Researcher: The target is a histone acetyltransferase Rv0428c-like SH3 domain-containing protein from Salana multivorans: MERLQLGERVVIRYRLPNDTSDGLGPSLSDALGRLVELRPDAVVVQTRRGPVTIPHDAILLVKRVPPPPPPRGRTRPVDPPRPLA

The starting antibody Fv is: VH: QVQLQESGPGLVKPSETLSLTCTVSGYINWDRYFWNWIRQPFGKGLEWMGYIYNNIFEAFNPSLKNRVTISRDTSKNQFSLKLSSVTAADTAVYYCARGRVGSHKFYWGQGTTVTVSS VL: DIQMTQSPSSLSASVGDRVTITCRASQDISKYLNWYQQKPGKAPKLLIYYANKLQSGVPSRFSGSGSGTDYTFTISSLQPEDIATYFCQQYYNAPLTFGGGTKLEIK

Predicted starting complex, target first:
């Protein structure tokens, strides 16, 4: 099993703080971005909207996000014709 | 009451891989702890080498430049260090240590000396 | 990376003296700082955790203080058995880093 390191792109699903005033069940959120801090009590994901600090005990799911695919329009030089076999 | 004990060869040849094992006794929830390796050259300061946490996360000292691998074998109550391509500069006392999630305390092994020499 | 600057690097004091050692972090570490004592040939022993909390079994002459970037370790009345090297350690974020150490000797 390969582990995640600082600087890698991740998605973390986590439980938001329980707000008993509204009576609903726990709210969930996803943080997508780079793993920038690993603290004893929390991790920090740098998202497009800024850093998100997630306590370890609030983490539900962690996945590595693969790099985006290369642009489709990339072309290769044409190989010379092979001699007749 | 947790005990950690380092073991492995005391002598390693240059260019080879240093391998150490830390055996952990007592009650162990492996996923609630940061499993560290720390070293100390004689007469010098402590250098954190890396840890694994929750079998999901790992971090390594950038000064060690991809030479460090840390693994665990929970069936044997062990976690291990590999340090590749050693030189005399890697001669040190090596400690394993455990930090707990949400705790501020670290529990240290007794240390094992590794000498890198022909 | 969080650099820990510890001073002094060595210190000579008499029994009964008040000893002060400092660590400065390159950024705010929110009191995520431990102090260790290390005697020759031994593993580091935790004395102070979370900047100012005394570890169980550690004599009350040892104390810590500070917040943000500036942290202080104090021995209120130096005893002969306190000859050791002392280190601070930040554990706020990886890579975990240690101060350079203070070698304490008795005059």
């Amino acid at each position: 099993m390969e582990r995640l390191q600082l600087g890698e792109r991740v998605v973390i699903r986590y439980r938001l703080p329980n707000d008993t005033s509204d009576g609903l069940g726990p709210s969930l959120s996803d943080a997508l971005g780079r793993l920038v801090e690993l603290r004893p009590d929390a991790v920090v994901v740098q998202t497009r909207r800024g850093p998100v600090t997630i306590p370890h005990d609030a983490i539900l799911l962690v996945k590595r996000v693969p790099p985006p695919p290369p642009p489709r329009g990339r072309t290769r030089p044409v190989d010379p014709p092979r001699p007749l076999a | 009451q947790v005990q950690l004990q380092e073991s492995g060869p005391g002598l390693v040849k240059p260019s080879e891989t240093l391998s150490l094992t830390c055996t952990v006794s007592g009650y162990i929830n492996w996923d609630r702890y940061f499993w560290n390796w720390i070293r100390q050259p004689f007469g010098k300061g402590l250098e954190w080498m890396g840890y694994i946490y929750n079998n999901i996360f790992e971090a390594f000292n950038p000064s060690l430049k991809n030479r460090v691998t840390i693994s665990r074998d929970t069936s044997k109550n062990q976690f291990s260090l590999k340090l590749s391509s050693v030189t005399a500069a890697d001669t040190a006392v090596y400690y394993c240590a455990r930090g707990r999630v949400g705790s501020h305390k670290f529990y240290w092994g007794q240390g094992t000396t590794v000498t890198v020499s022909s | 990376d969080i650099q820990m600057t510890q001073s002094p690097s060595s210190l000579s004091a008499s029994v009964g003296d008040r000893v002060t050692i400092t660590c400065r972090a390159s950024q705010d570490i929110s009191k995520y700082l431990n102090w260790y004592q290390q005697k020759p040939g031994k593993a580091p022993k935790l004395l102070i955790y979370y900047a100012n909390k005394l570890q169980s079994g550690v004599p009350s002459r040892f104390s810590g203080s500070g917040s943000g970037t500036d942290y202080t370790f104090t021995i209120s009345s130096l005893q002969p058995e306190d000859i050791a090297t002392y280190f601070c350690q930040q554990y706020y974020n990886a890579p975990l880093t240690f101060g350079g150490g203070t070698k304490l000797e008795i005059k």

Where do they meet?

Modeller: CDR-H2 lies against the target's Arg3, Leu4 and Gln5 and a hydrophobic patch including Leu35, Leu38, Val43 and Val62. Light-chain loops meet Glu37 through Asp41. Binder residues carry H: or L:, target residues have no prefix, and numbering is sequential along each chain. All structures and outcomes here are computed, not measured.

Researcher: H:Tyr53 hydrogen-bonds to His56 and rests against it. Does the H:Y53F variant gain or lose affinity?

Modeller: It gains predicted affinity and becomes the parent sequence. Phenylalanine keeps the His56 packing and adds Pro40, suggesting that nonpolar contact matters more here than the hydroxyl.

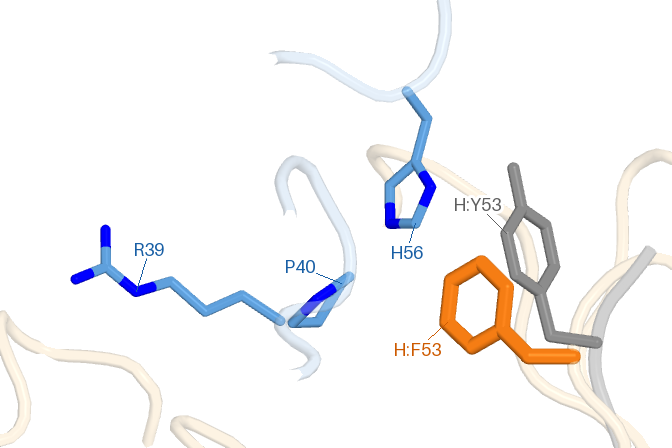
H:Y53F beside Arg39, Pro40 and His56, with the old side chain gray, the new one orange and target residues blue. Throughout, dashed lines are the polar contacts of just the one model drawn; a bond that most other predictions lack is treated as absent in the text.

Researcher: H:Ile52 touches Arg3. H:Glu58 forms a salt bridge with Arg3 and hydrogen-bonds to Gln5 and the Leu4 backbone. Briefly: H:I52L plus H:E58D, and binding?

Modeller: Predicted binding is badly impaired. Leucine still touches Arg3 and aspartate keeps the hydrogen bonds, but the salt bridge disappears. Aspartate may be too short, though neither replacement is isolated.

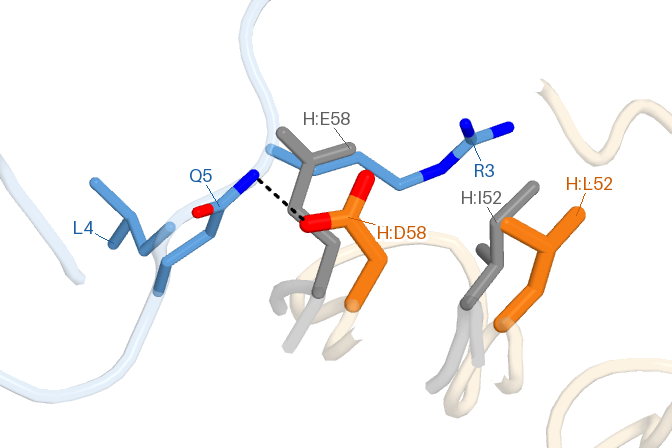
H:I52L and H:E58D near Arg3, Leu4 and Gln5.

Researcher: H:Ala59 grazes Leu6 and Leu38, while H:Ile52 lies against Arg3. Is the H:I52D, H:A59I variant worse than the parent sequence?

Modeller: Yes, it is predicted to be far worse, with no reliable binding arrangement. Losing nonpolar contact at H:52 or crowding at H:59 could be responsible.

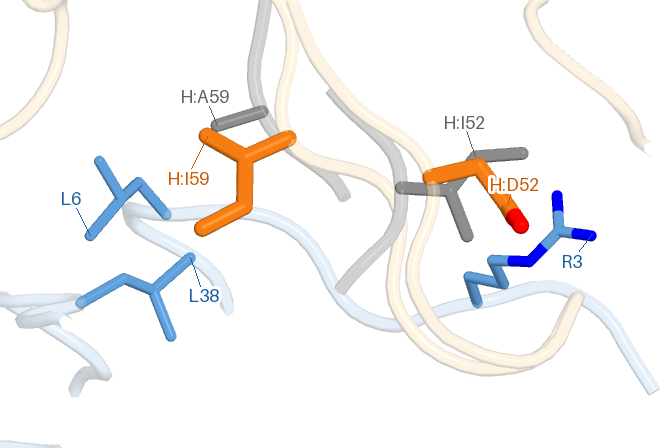
H:I52D and H:A59I overlaid on the parent pose, with Arg3, Leu6 and Leu38.

Researcher: I'm thinking about H:I52D with L:A94W, where alanine only brushes Leu6 and Leu38. Worth it?

Modeller: Probably not; predicted binding falls steeply. Aspartate pairs with Arg3, and tryptophan hydrogen-bonds to the Leu38 backbone and covers Arg39 and Pro40. But the binder shifts, and H:Phe57 loses Ile59. The new contacts apparently cannot repay the disturbed fit.

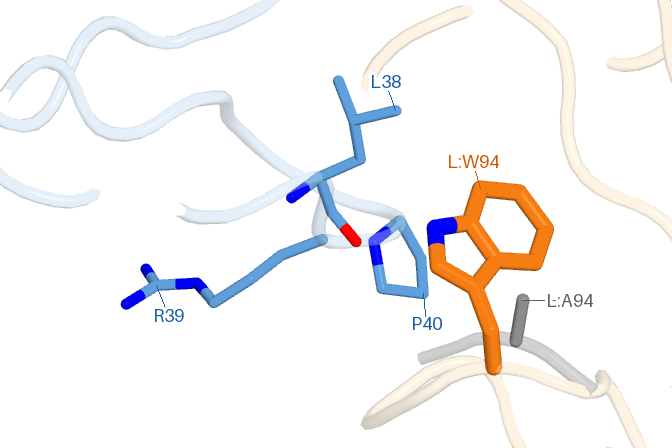
L:A94W near Leu38, Arg39 and Pro40, with the old binder overlaid on the new pose.

Researcher: H:Phe53 contacts Pro40 and His56, and H:Ser103 skims Pro40. Does H:F53L with H:S103G enhance binding?

Modeller: Yes, predicted binding improves, and this becomes the parent sequence. Leucine meets Leu38 and His56, while glycine makes no stable contact. H:Tyr51 gains Pro40, H:Phe57 gains His56 and H:Ala59 gains Leu38, although two light-chain tyrosines lose Pro40. CDR-H2 may settle more snugly, but the credit belongs to the pair.

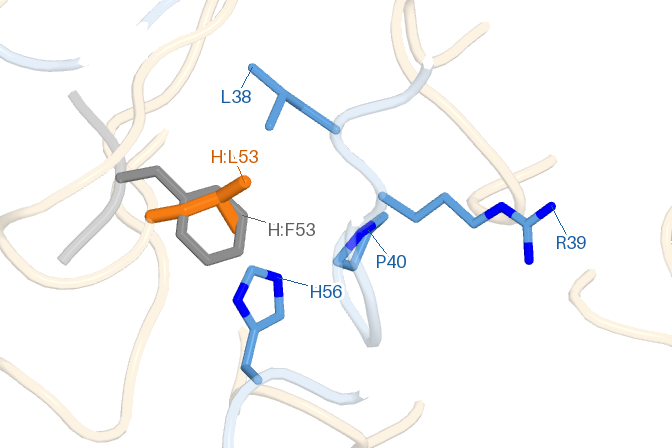
H:F53L among Leu38, Arg39, Pro40 and His56.

Researcher: H:Phe57 nestles among Leu4, Leu35, Leu38, Val43, His56, Ile59 and Val62. Explain whether H:F57I gains or loses affinity.

Modeller: It loses a great deal of predicted affinity. Isoleucine reaches only Leu4 and Ile59, and the binder moves. A smaller, branched side chain probably cannot fill the pocket as the ring does.

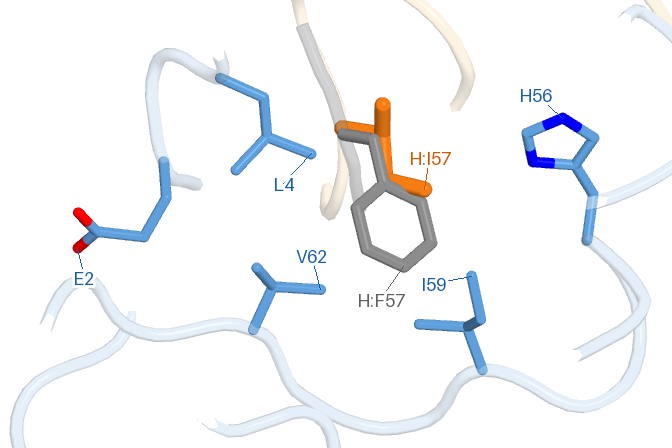
H:F57I near Leu4, His56, Ile59 and Val62, with the old binder overlaid on the new pose.

Researcher: H:Asn55 hydrogen-bonds to Arg3. H:Ile56 touches Val62 and pairs backbones with Leu4. What do H:N55E and H:I56D together do?

Modeller: They severely impair predicted binding, leaving no dependable pose. Putting a charge against hydrophobic Val62 is a plausible cause, though the glutamate may contribute.

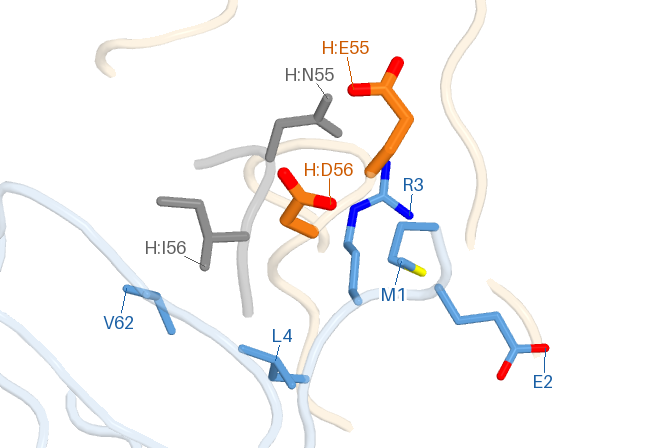
H:N55E and H:I56D overlaid on the parent pose, near Arg3, Leu4 and Val62.

Researcher: H:Tyr51 hydrogen-bonds to the Leu38 backbone and leans on Pro40. Is H:Y51S worse when combined with H:N55R, which replaces the asparagine bonded to Arg3?

Modeller: Yes, much worse by prediction, and the complex is uncertain. Serine probably cannot span the tyrosine's distance, and arginine could repel Arg3. Their effects cannot be separated.

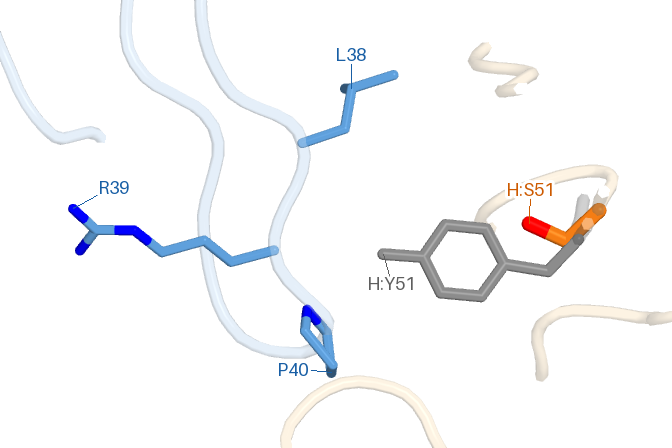
H:Y51S beside Leu38, Arg39 and Pro40.

Researcher: H:Leu53 sits against Leu38 and His56. Is H:L53D worth making?

Modeller: Probably not; a large drop in binding is predicted, with no convincing placement. Burying a carboxylate beside Leu38 would likely cost favorable interactions with water.

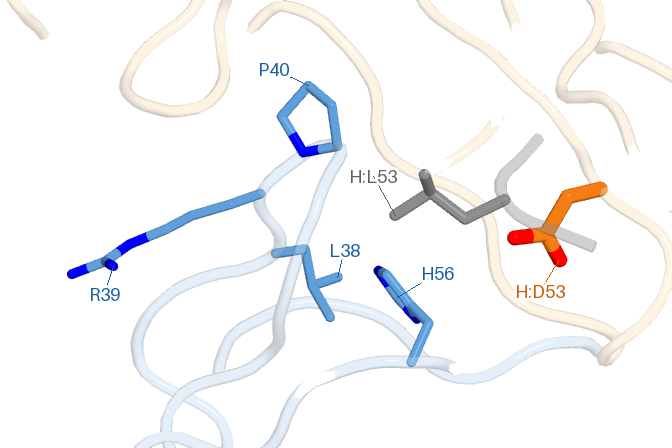
H:L53D overlaid on the parent pose, with Leu38, Arg39, Pro40 and His56.

Researcher: Back to H:Phe57, in the pocket around Leu38 and Val43. Does H:F57Y enhance binding?

Modeller: No, it sharply reduces predicted binding, and no trustworthy pose emerges. The pocket may lack room or a partner for the hydroxyl. Alongside the isoleucine result, this suggests a close fit to phenylalanine.

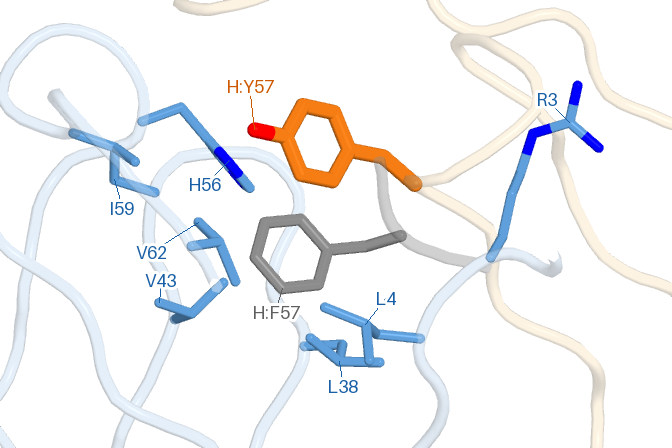
H:F57Y overlaid on the parent pose, near Leu4, Leu38, Val43, His56, Ile59 and Val62.

Researcher: L:Asn93 contacts Glu37 and Arg39. Does L:N93S gain or lose affinity?

Modeller: Neither; predicted affinity is about conserved, and the parent sequence stays. Serine retains Glu37, and L:Ala94 gains a backbone hydrogen bond to Leu38, while H:Tyr51 loses its Leu38 and Pro40 contacts. These changes may offset each other.

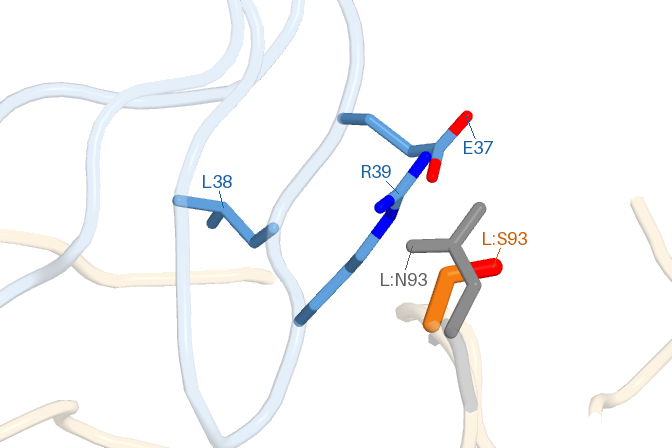
L:N93S beside Glu37, Leu38 and Arg39.

Researcher: In the parent sequence, H:Tyr51 still engages the Leu38 backbone and Pro40. Briefly: H:Y51L and binding?

Modeller: A heavy loss is predicted. Leucine scarcely reaches Leu38, and H:Phe57 loses Leu4 and His56, although the light chain gains contacts. Since the previous variant loses the tyrosine's hydrogen bond without penalty, the ring may matter chiefly by supporting neighboring packing.

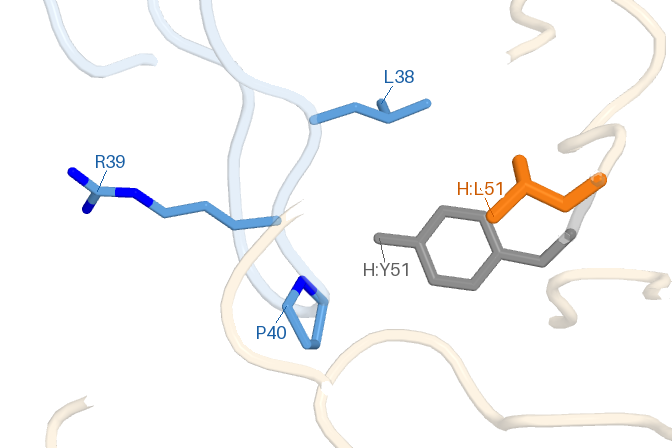
H:Y51L near Leu38, Arg39 and Pro40.

Researcher: Is L:N93L, replacing the asparagine against Glu37 and Arg39, worse than the parent sequence?

Modeller: Yes, predicted binding is far worse, with no credible docking arrangement. These charged neighbors seem to accept small polar side chains better than a hydrophobic one.

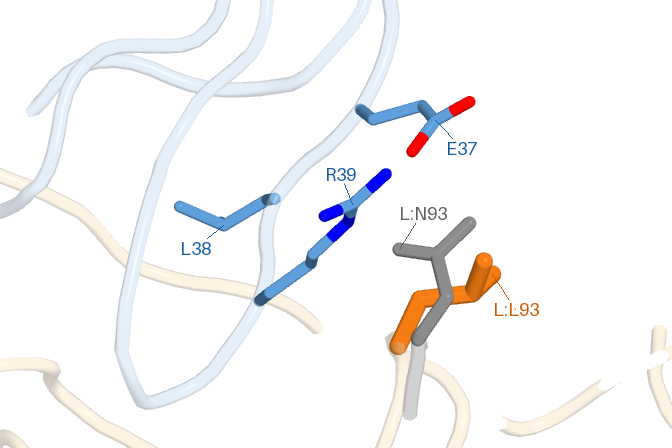
L:N93L beside Glu37, Leu38 and Arg39.

Researcher: I'm considering H:N55D alone, at the asparagine hydrogen-bonded to Arg3. Worth it?

Modeller: Not for binding; little change is expected, so the parent sequence stays. The hydrogen bond becomes a salt bridge, whose benefit may be cancelled by the cost of stripping water from the charges.

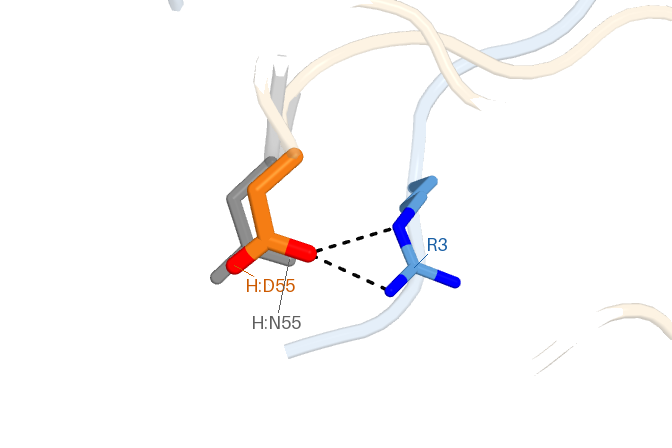
H:N55D beside Arg3.

Researcher: H:Leu53 touches Leu38 and His56, and H:Ile56 meets Leu4 and Val62. Does H:L53T with H:I56V enhance binding?

Modeller: No, it greatly reduces predicted binding. Valine preserves the isoleucine's contacts, whereas threonine has no consistent partner. That points toward lost packing at H:53, without proving it.

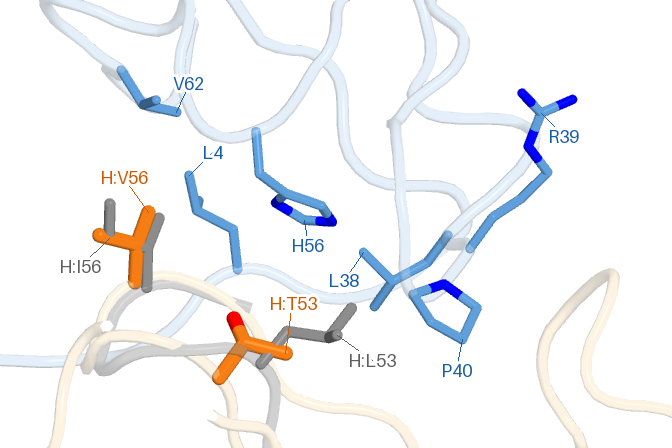
H:L53T and H:I56V with Leu4, Leu38, Pro40, His56 and Val62.

Researcher: Which design is best overall?

Modeller: The one carrying H:Y53L and H:S103G relative to the start. Its predicted binding is far better, and its interface is confidently modelled: VH: QVQLQESGPGLVKPSETLSLTCTVSGYINWDRYFWNWIRQPFGKGLEWMGYILNNIFEAFNPSLKNRVTISRDTSKNQFSLKLSSVTAADTAVYYCARGRVGGHKFYWGQGTTVTVSS VL: DIQMTQSPSSLSASVGDRVTITCRASQDISKYLNWYQQKPGKAPKLLIYYANKLQSGVPSRFSGSGSGTDYTFTISSLQPEDIATYFCQQYYNAPLTFGGGTKLEIK

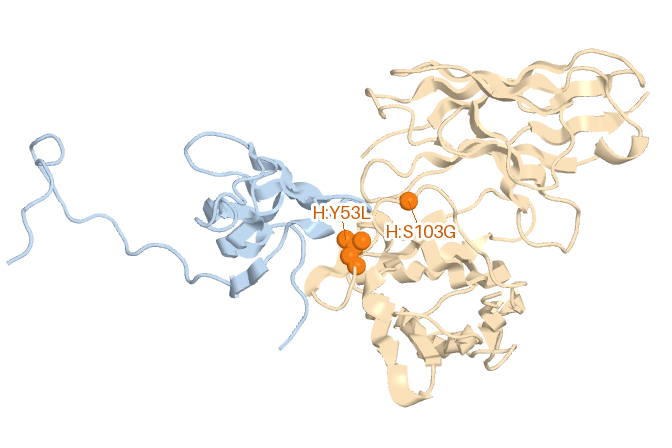
The final complex, with the target pale blue, the binder pale orange and changed side chains as orange spheres.

Researcher: What does this target want from a binder?

Modeller: The predictions favor an interface carried by CDR-H2: phenylalanine at H:57 in the hydrophobic pocket, tyrosine at H:51, and a sizable nonpolar residue at H:53, with leucine doing best alongside H:Gly103. Near Arg3, they support keeping H:Ile52 and H:Glu58, with asparagine or aspartate at H:55. H:56 probably needs to remain hydrophobic, and L:93 small and polar.

They argue against resizing H:Phe57, shrinking H:Tyr51, or placing charge against the hydrophobic patch. An added salt bridge alone is no assurance of stronger predicted binding.